# A nanobody against a gammaproteobacterial AAA family ATPase

The target sequence, possibly one domain of the ATPase: MKRVLIIGNSGSGKSWLSSRLSSLLQVKEVNLDSVVWEPGGYNQKRSQESIDRELEKLSTESSWVVEGVFGALAEKLVSSADTLIFLDLDWPLCEQSLLSRGSESSKQLDHELAEENFRALLKWASEYGSRTSKSSREFHHHLYAGFKGTKLHFTTREEVNAYVVSATC

The starting nanobody: QVQLVESGGGVVQPGRSLRLSCAASGFPIGAEIMGWYRQAPGKQRELVAYIRMSKDKIRYADSVKGRFTISRDNSKNTMYLQMNSLKPEDTAVYYCARILLGFGFRIYWGQGTQVTVSS

Structure prediction before any mutation:
Amino acid sequence: MKRVLIIGNSGSGKSWLSSRLSSLLQVKEVNLDSVVWEPGGYNQKRSQESIDRELEKLSTESSWVVEGVFGALAEKLVSSADTLIFLDLDWPLCEQSLLSRGSESSKQLDHELAEENFRALLKWASEYGSRTSKSSREFHHHLYAGFKGTKLHFTTREEVNAYVVSATC
Amino acid sequence: QVQLVESGGGVVQPGRSLRLSCAASGFPIGAEIMGWYRQAPGKQRELVAYIRMSKDKIRYADSVKGRFTISRDNSKNTMYLQMNSLKPEDTAVYYCARILLGFGFRIYWGQGTQVTVSS
């Protein structure tokens, strides 16, 4: 297990699992959000050409853990992955996780804008199961079903926790 | 294509005023959340003020309330920042910004204009 792709809804625990596997495997961790945005934390969107270059670079690297909800970007990496993990938790579990973390503190947004953006995130994440875009449950399941390498499908937090425990032993 | 061009920066003495302008193209500013940010040397970029929607809902950082005034002229597609009673701590590069909320916020930045307040 050297090139791991993790997909699932916002609030499904992708970042938590990615961090654990990155440490365990001693490989770099990449969030697909960071491929879309310029470095430096100012949320400047990269050009499509720059995004494509980053994805092509990752596809040629020998080891990584990549996670994200963006199925269009994940689709471009899936042929380079040796392992695909689908965190397919039901919306109430994802919602609980998002609500317990709340809006992110950011010097880029004041409290009112941060709260408004968080409510937009909640609404968008709640539509994961009904959307038809490539950032949907349907498309993530399509990627999972067609994947030929090692694949793992988790629907509960207990399954994810058990997997991490077994990997550390 | 979105373009934001700042102007009006300079070197001034404490207590003086400057007016910054941001000329926008590629979108109408009247329907957007528009803001001014600043970045002092060695600091992270921070929100100074923003203006949103046709009703001009306006917010200011506490450090500039009562001294700075944000405004816009939709007919010129231009946003302004009037900066009065300038202090040395206002020294920074000032950025015009278009703020897009939604799934993950996005900010489109101008190139910045330097404001230096020193005696």

The site spans helices and loops of the target. It includes a loop bearing Tyr42 and Asn43, a hydrophobic patch of Phe70, Leu121 and Trp124, and an acidic stretch with Asp110, Glu112 and Glu116. The nanobody meets it with its framework and two variable loops, CDR2 and CDR3. Numbering runs sequentially along each chain and follows no antibody scheme.

All structures and binding changes here are computed, and none has been checked by experiment. Each design is compared with the parent sequence, the best one so far.

## CDR3

What happens when two nanobody phenylalanines become more polar, in Phe103His/Phe105Arg? Predicted binding is weaker. In the parent sequence, Phe103 lies against the target's Val69, Phe70, Leu121 and Trp124, and Phe105 against its Asn43, Gln108, Leu109 and Asn117. The design cannot be placed reliably, so lost hydrophobic packing is only an inference, and neither mutation can be blamed alone.

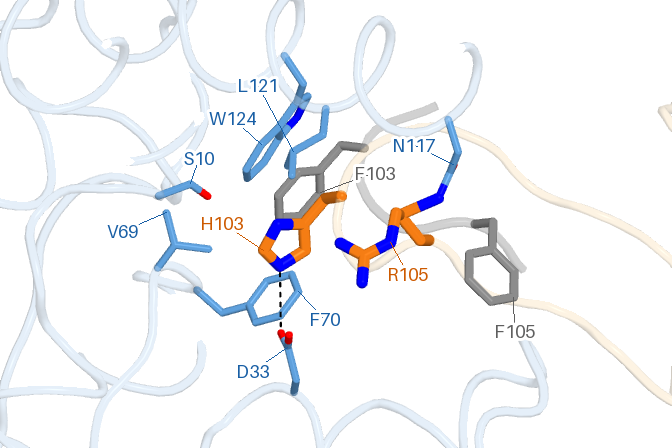
Phe103His/Phe105Arg, with old side chains in gray, new ones in orange, and target residues including Phe70, Asn117 and Trp124 in blue. Throughout, dashed lines are the polar contacts of just the one model drawn; the text counts only contacts that most of the models share.

Does removing a single carbon, in Ile107Val, matter? It does, and predicted binding is weaker. Ile107 forms a backbone-to-backbone hydrogen bond with the target's Asn43. Valine could make the same bond, and its own position is uncertain, so the contacts do not explain the loss.

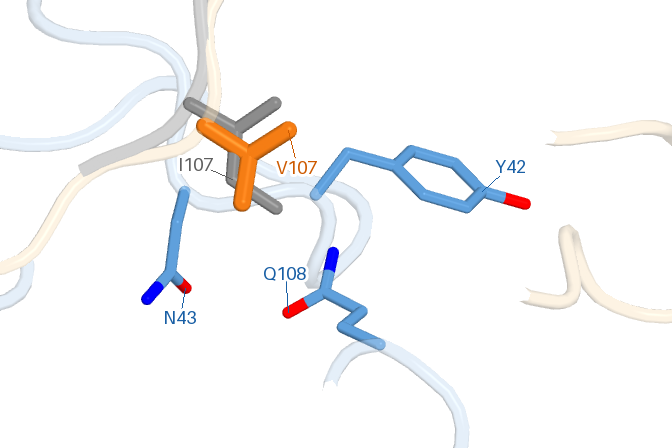
Ile107Val laid onto the parent's pose, near target Tyr42, Asn43 and Gln108.

How does Leu101His fare? It too gives weaker predicted binding. Leu101 rests against the target's Glu116 and Asn117. Those neighbors are polar, but a flat imidazole may fit their carbon stems less well than leucine does. There is no dependable model to check this against.

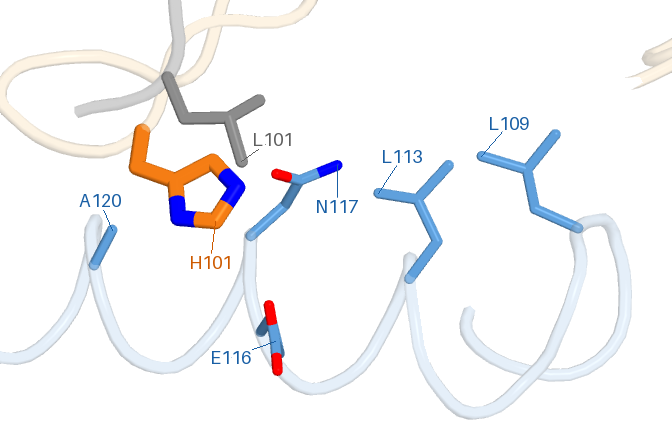
Leu101His beside target Leu113, Glu116 and Asn117.

What if one residue shrinks and another grows, in Ile99Val/Gly102Leu? The pair weakens predicted binding. Ile99 only grazes the target's Leu109 and Leu113, while the Gly102 backbone hydrogen-bonds to target Asn117. Leucine might crowd that close approach, although the new arrangement is uncertain and the two effects cannot be separated.

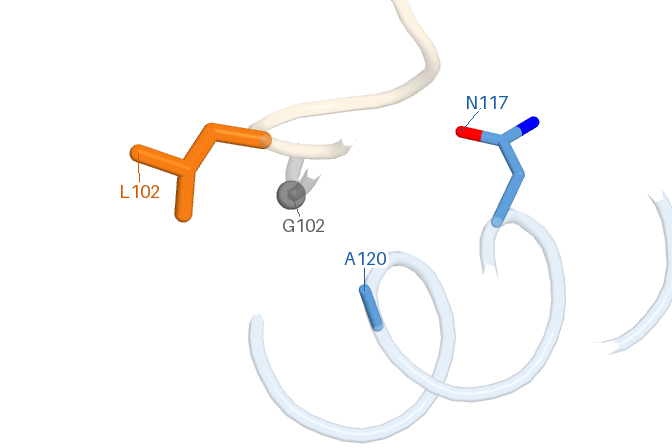
Gly102Leu beside target Asn117 and Ala120.

And a side chain on the next glycine, Gly104Ile? Predicted binding is stronger, and this design becomes the parent sequence. Glycine made only glancing contact with the target's Asn117, whereas isoleucine reaches its Trp37 and Phe70. Covering those aromatic rings with a nonpolar side chain probably supplies the gain.

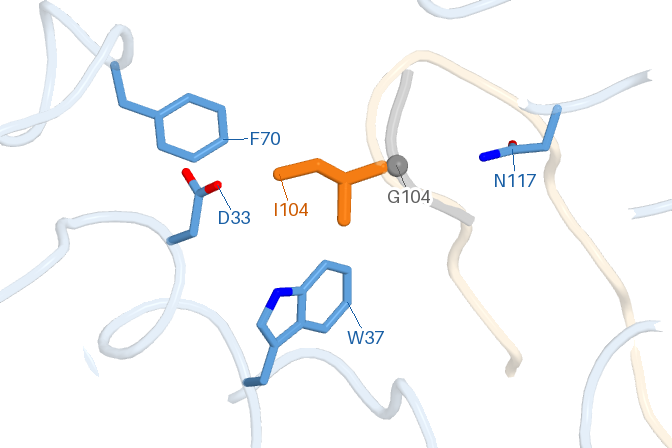
Gly104Ile among target Asp33, Trp37, Phe70 and Asn117.

What comes of changing the surrounding residues, with Leu101Asn/Phe103Met/Phe105Leu? Binding is predicted to be much weaker. The design gives up the leucine beside target Glu116, the ring against target Trp124 and the ring against target Leu109. No trustworthy structure emerges, but disturbing so much packing at once is a plausible cause.

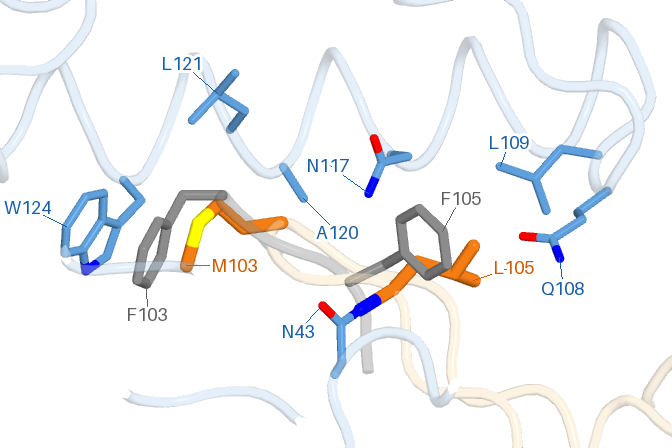
Phe103Met/Phe105Leu near target Asn43, Leu109, Leu121 and Trp124.

What does one added hydroxyl do, in Phe105Tyr? It makes predicted binding weaker. Phe105 sits among the target's Asn43, Gln108, Leu109 and Asn117, with its backbone bonded to Asn43. A hydroxyl needs both room and a partner, and it may lack them in this version of the loop, though the model is too uncertain to tell.

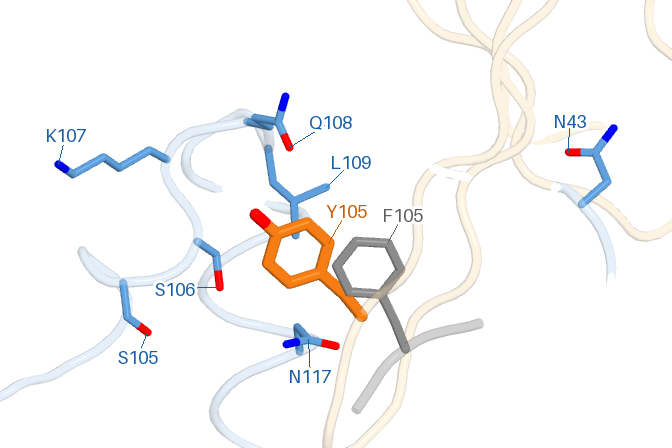
Phe105Tyr near target Asn43, Ser106, Gln108 and Leu109.

Suppose three adjacent residues change together: how does Phe103His/Ile104Leu/Phe105Tyr compare? Predicted binding is stronger, and all three mutations are carried forward. His103 keeps the contacts with target Phe70, Leu121 and Trp124. Leu104 retains target Trp37 and Phe70 and also reaches Asp33 and Val36. Tyr105 keeps its backbone bond and adds hydrogen bonds to the target's Asn43, Ser106 and Gln108.

The same tyrosine was unfavorable alone, so its neighbors may let it settle where the hydroxyl finds partners. The credit belongs to the combination.

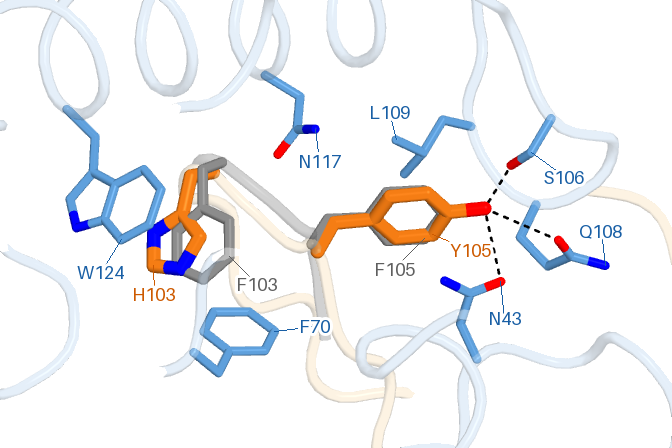
Phe103His/Phe105Tyr with target Asn43, Phe70, Ser106, Gln108 and Trp124.

How does a shorter hydrophobic residue, Leu101Val, do in this loop? Predicted binding is weaker. Valine still meets the target's Glu116 and Asn117 but trades Leu109 for Leu113. Some contacts appear elsewhere, yet His103 loses target Phe70, Leu104 loses target Asp33, and framework Tyr37 stops packing against target Gln108. Leucine's reach may help seat the whole loop.

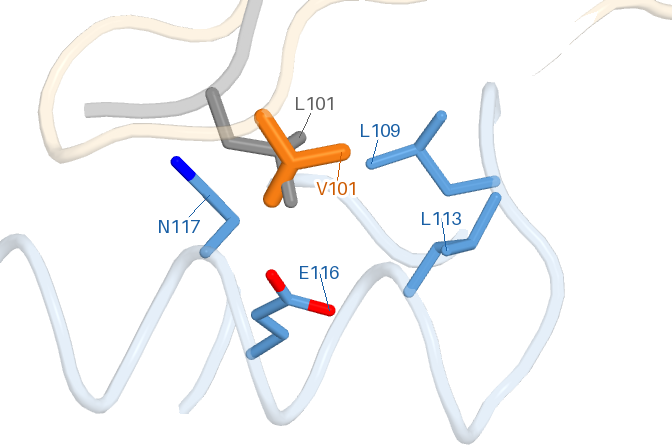
Leu101Val beside target Leu109, Leu113, Glu116 and Asn117.

## CDR2, CDR1 and CDR3

What follows when Arg52Tyr/Arg59Leu/Tyr105Val alters CDR2 and CDR3 together? Predicted binding is far weaker. In the parent sequence, Arg52 and Arg59 form salt bridges with the target's Glu116 and Glu112, respectively. Neutral replacements cannot do that, and valine lacks the ring and hydroxyl of Tyr105. Any of these losses could matter, and the design has no reliable placement.

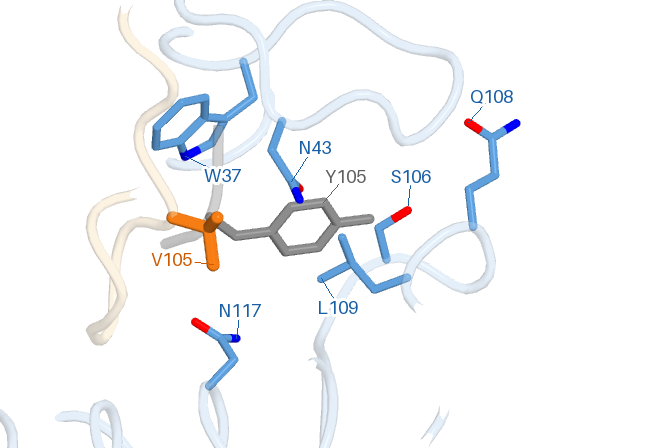
Tyr105Val near target Asn43, Ser106, Gln108 and Leu109.

Does Pro28Thr, in CDR1, make any difference? Yes, predicted binding is stronger, and Thr28 joins the parent sequence. Neither residue is in steady contact with the target, so the interface offers no explanation. An indirect effect on loop shape is possible.

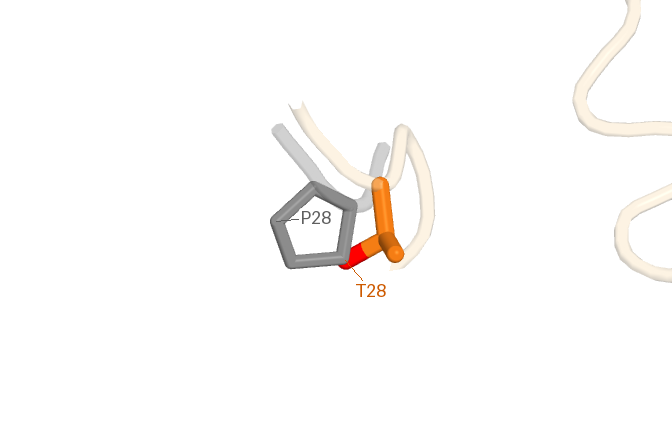
Pro28Thr, with no target residue close enough to be drawn.

What about Ile99Met, near the base of CDR3? This makes predicted binding much weaker. Isoleucine just brushes the target's Leu109 and Leu113. Methionine settles against Leu113, while nanobody Tyr105 loses its hydrogen bond to target Gln108. These small changes hardly account for so large a drop, and the branched isoleucine may matter mainly as a support for the loop.

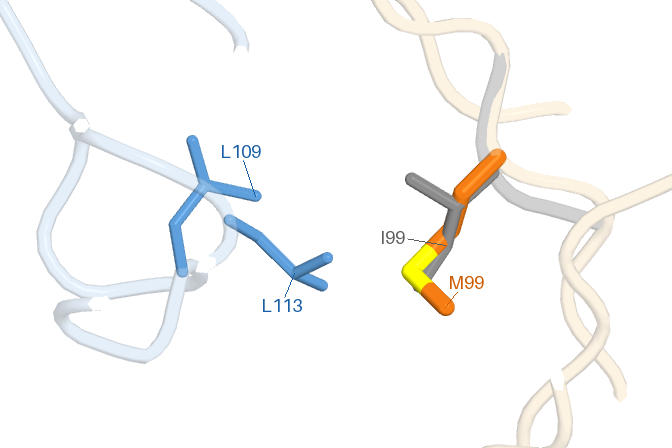
Ile99Met beside target Leu109 and Leu113.

How does an aliphatic side chain compare with a ring, in His103Ile? Predicted binding is far weaker. Isoleucine keeps the target's Leu121 and Trp124 but misses Phe70. Other contacts shift in both directions, with Leu101 losing target Leu109 and Tyr105 trading its bond to target Ser106 for one to the Gln108 backbone. Since phenylalanine and histidine can both span this patch, a flat ring seems more important than hydrophobicity alone.

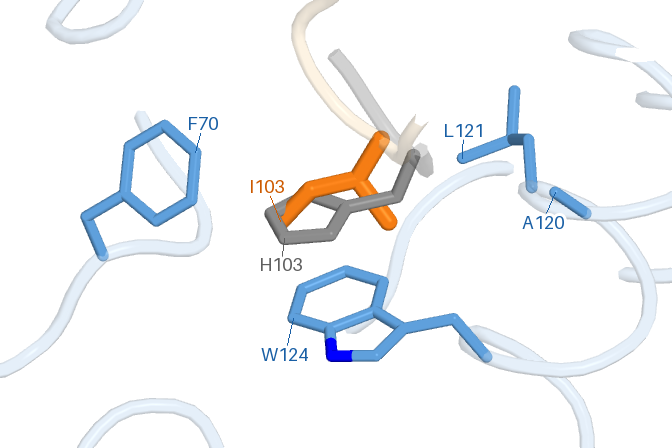
His103Ile with target Phe70, Ala120, Leu121 and Trp124.

What is the effect of replacing two basic residues, in Lys57Arg/Arg106Phe? The pair gives stronger predicted binding and is kept. In CDR2, Arg57 preserves the salt bridge to target Glu112. In CDR3, Arg106 lay against the target's Trp37 and Lys45, bringing like charges together. Phe106 keeps both contacts without the charge and adds target Val36. Meanwhile, Tyr105 moves its backbone bond from target Asn43 to Trp37 and loses its bond to Gln108. Relief of repulsion is a likely contributor, though neither mutation is tried alone.

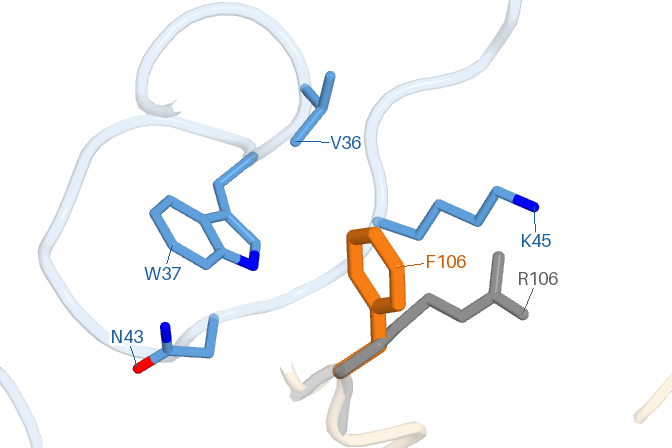
Arg106Phe with target Val36, Trp37, Asn43 and Lys45.

What does a smaller polar residue do in CDR2, with Tyr50Asn? Predicted binding becomes much weaker. Tyr50 hydrogen-bonds to the target's Glu112 and leans on its Leu113, whereas asparagine bonds to Asp110 and leaves Leu113. Nanobody Ile99 and Leu101 now pack against that leucine, but Leu101 loses target Leu109 and Tyr37 loses its hold on target Gln108. A substitute hydrogen bond apparently cannot make up for the ring.

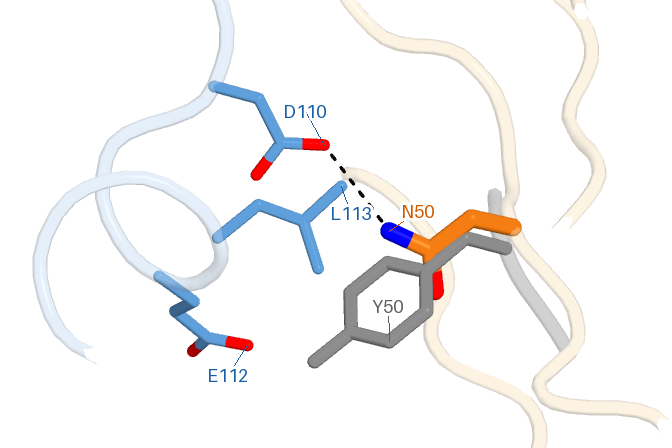
Tyr50Asn beside target Asp110, Glu112 and Leu113.

## The whole interface

The best design carries Pro28Thr/Lys57Arg/Phe103His/Gly104Leu/Phe105Tyr/Arg106Phe. Its predicted binding is far stronger than that of the starting nanobody, and its interface is modelled with confidence.

Its sequence: QVQLVESGGGVVQPGRSLRLSCAASGFTIGAEIMGWYRQAPGKQRELVAYIRMSKDRIRYADSVKGRFTISRDNSKNTMYLQMNSLKPEDTAVYYCARILLGHLYFIYWGQGTQVTVSS

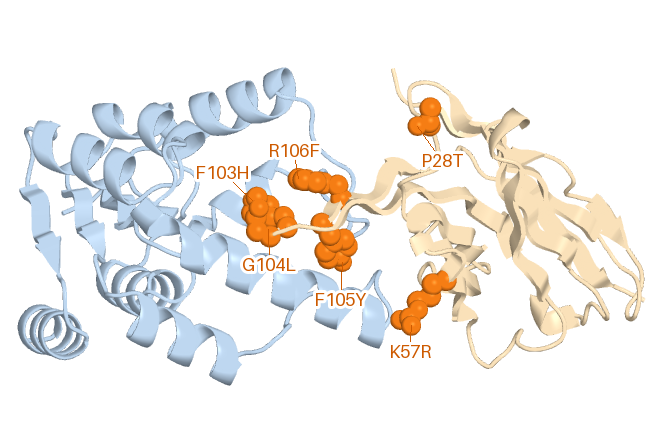
The final complex, with the target in pale blue, the nanobody in pale orange, and side chains that differ from the start as orange spheres.

So what does this target want? In CDR3, the predictions favor a ring at 103 against target Phe70, Leu121 and Trp124, and an aliphatic side chain at 104 against target Trp37 and Phe70. They favor an aromatic residue at 105, with tyrosine gaining only alongside His103 and Leu104. An uncharged ring at 106 appears to suit the surface beside target Lys45.

In CDR2, they favor Tyr50 against target Leu113, with positive charges at 52, 57 and 59 facing the target's glutamates. Hydrogen bonds from nanobody Tyr37, Gln39, Gly102, Ile107 and Trp109 are present in both the starting and final models. Thr28 is favored for reasons the contacts do not reveal.

The predictions argue against removing the rings at 50 and 103 and, less directly, against neutralizing CDR2 or adding bulk at 102. They also favor leaving Ile99, Leu101 and Ile107 in place, since even conservative replacements there weaken predicted binding.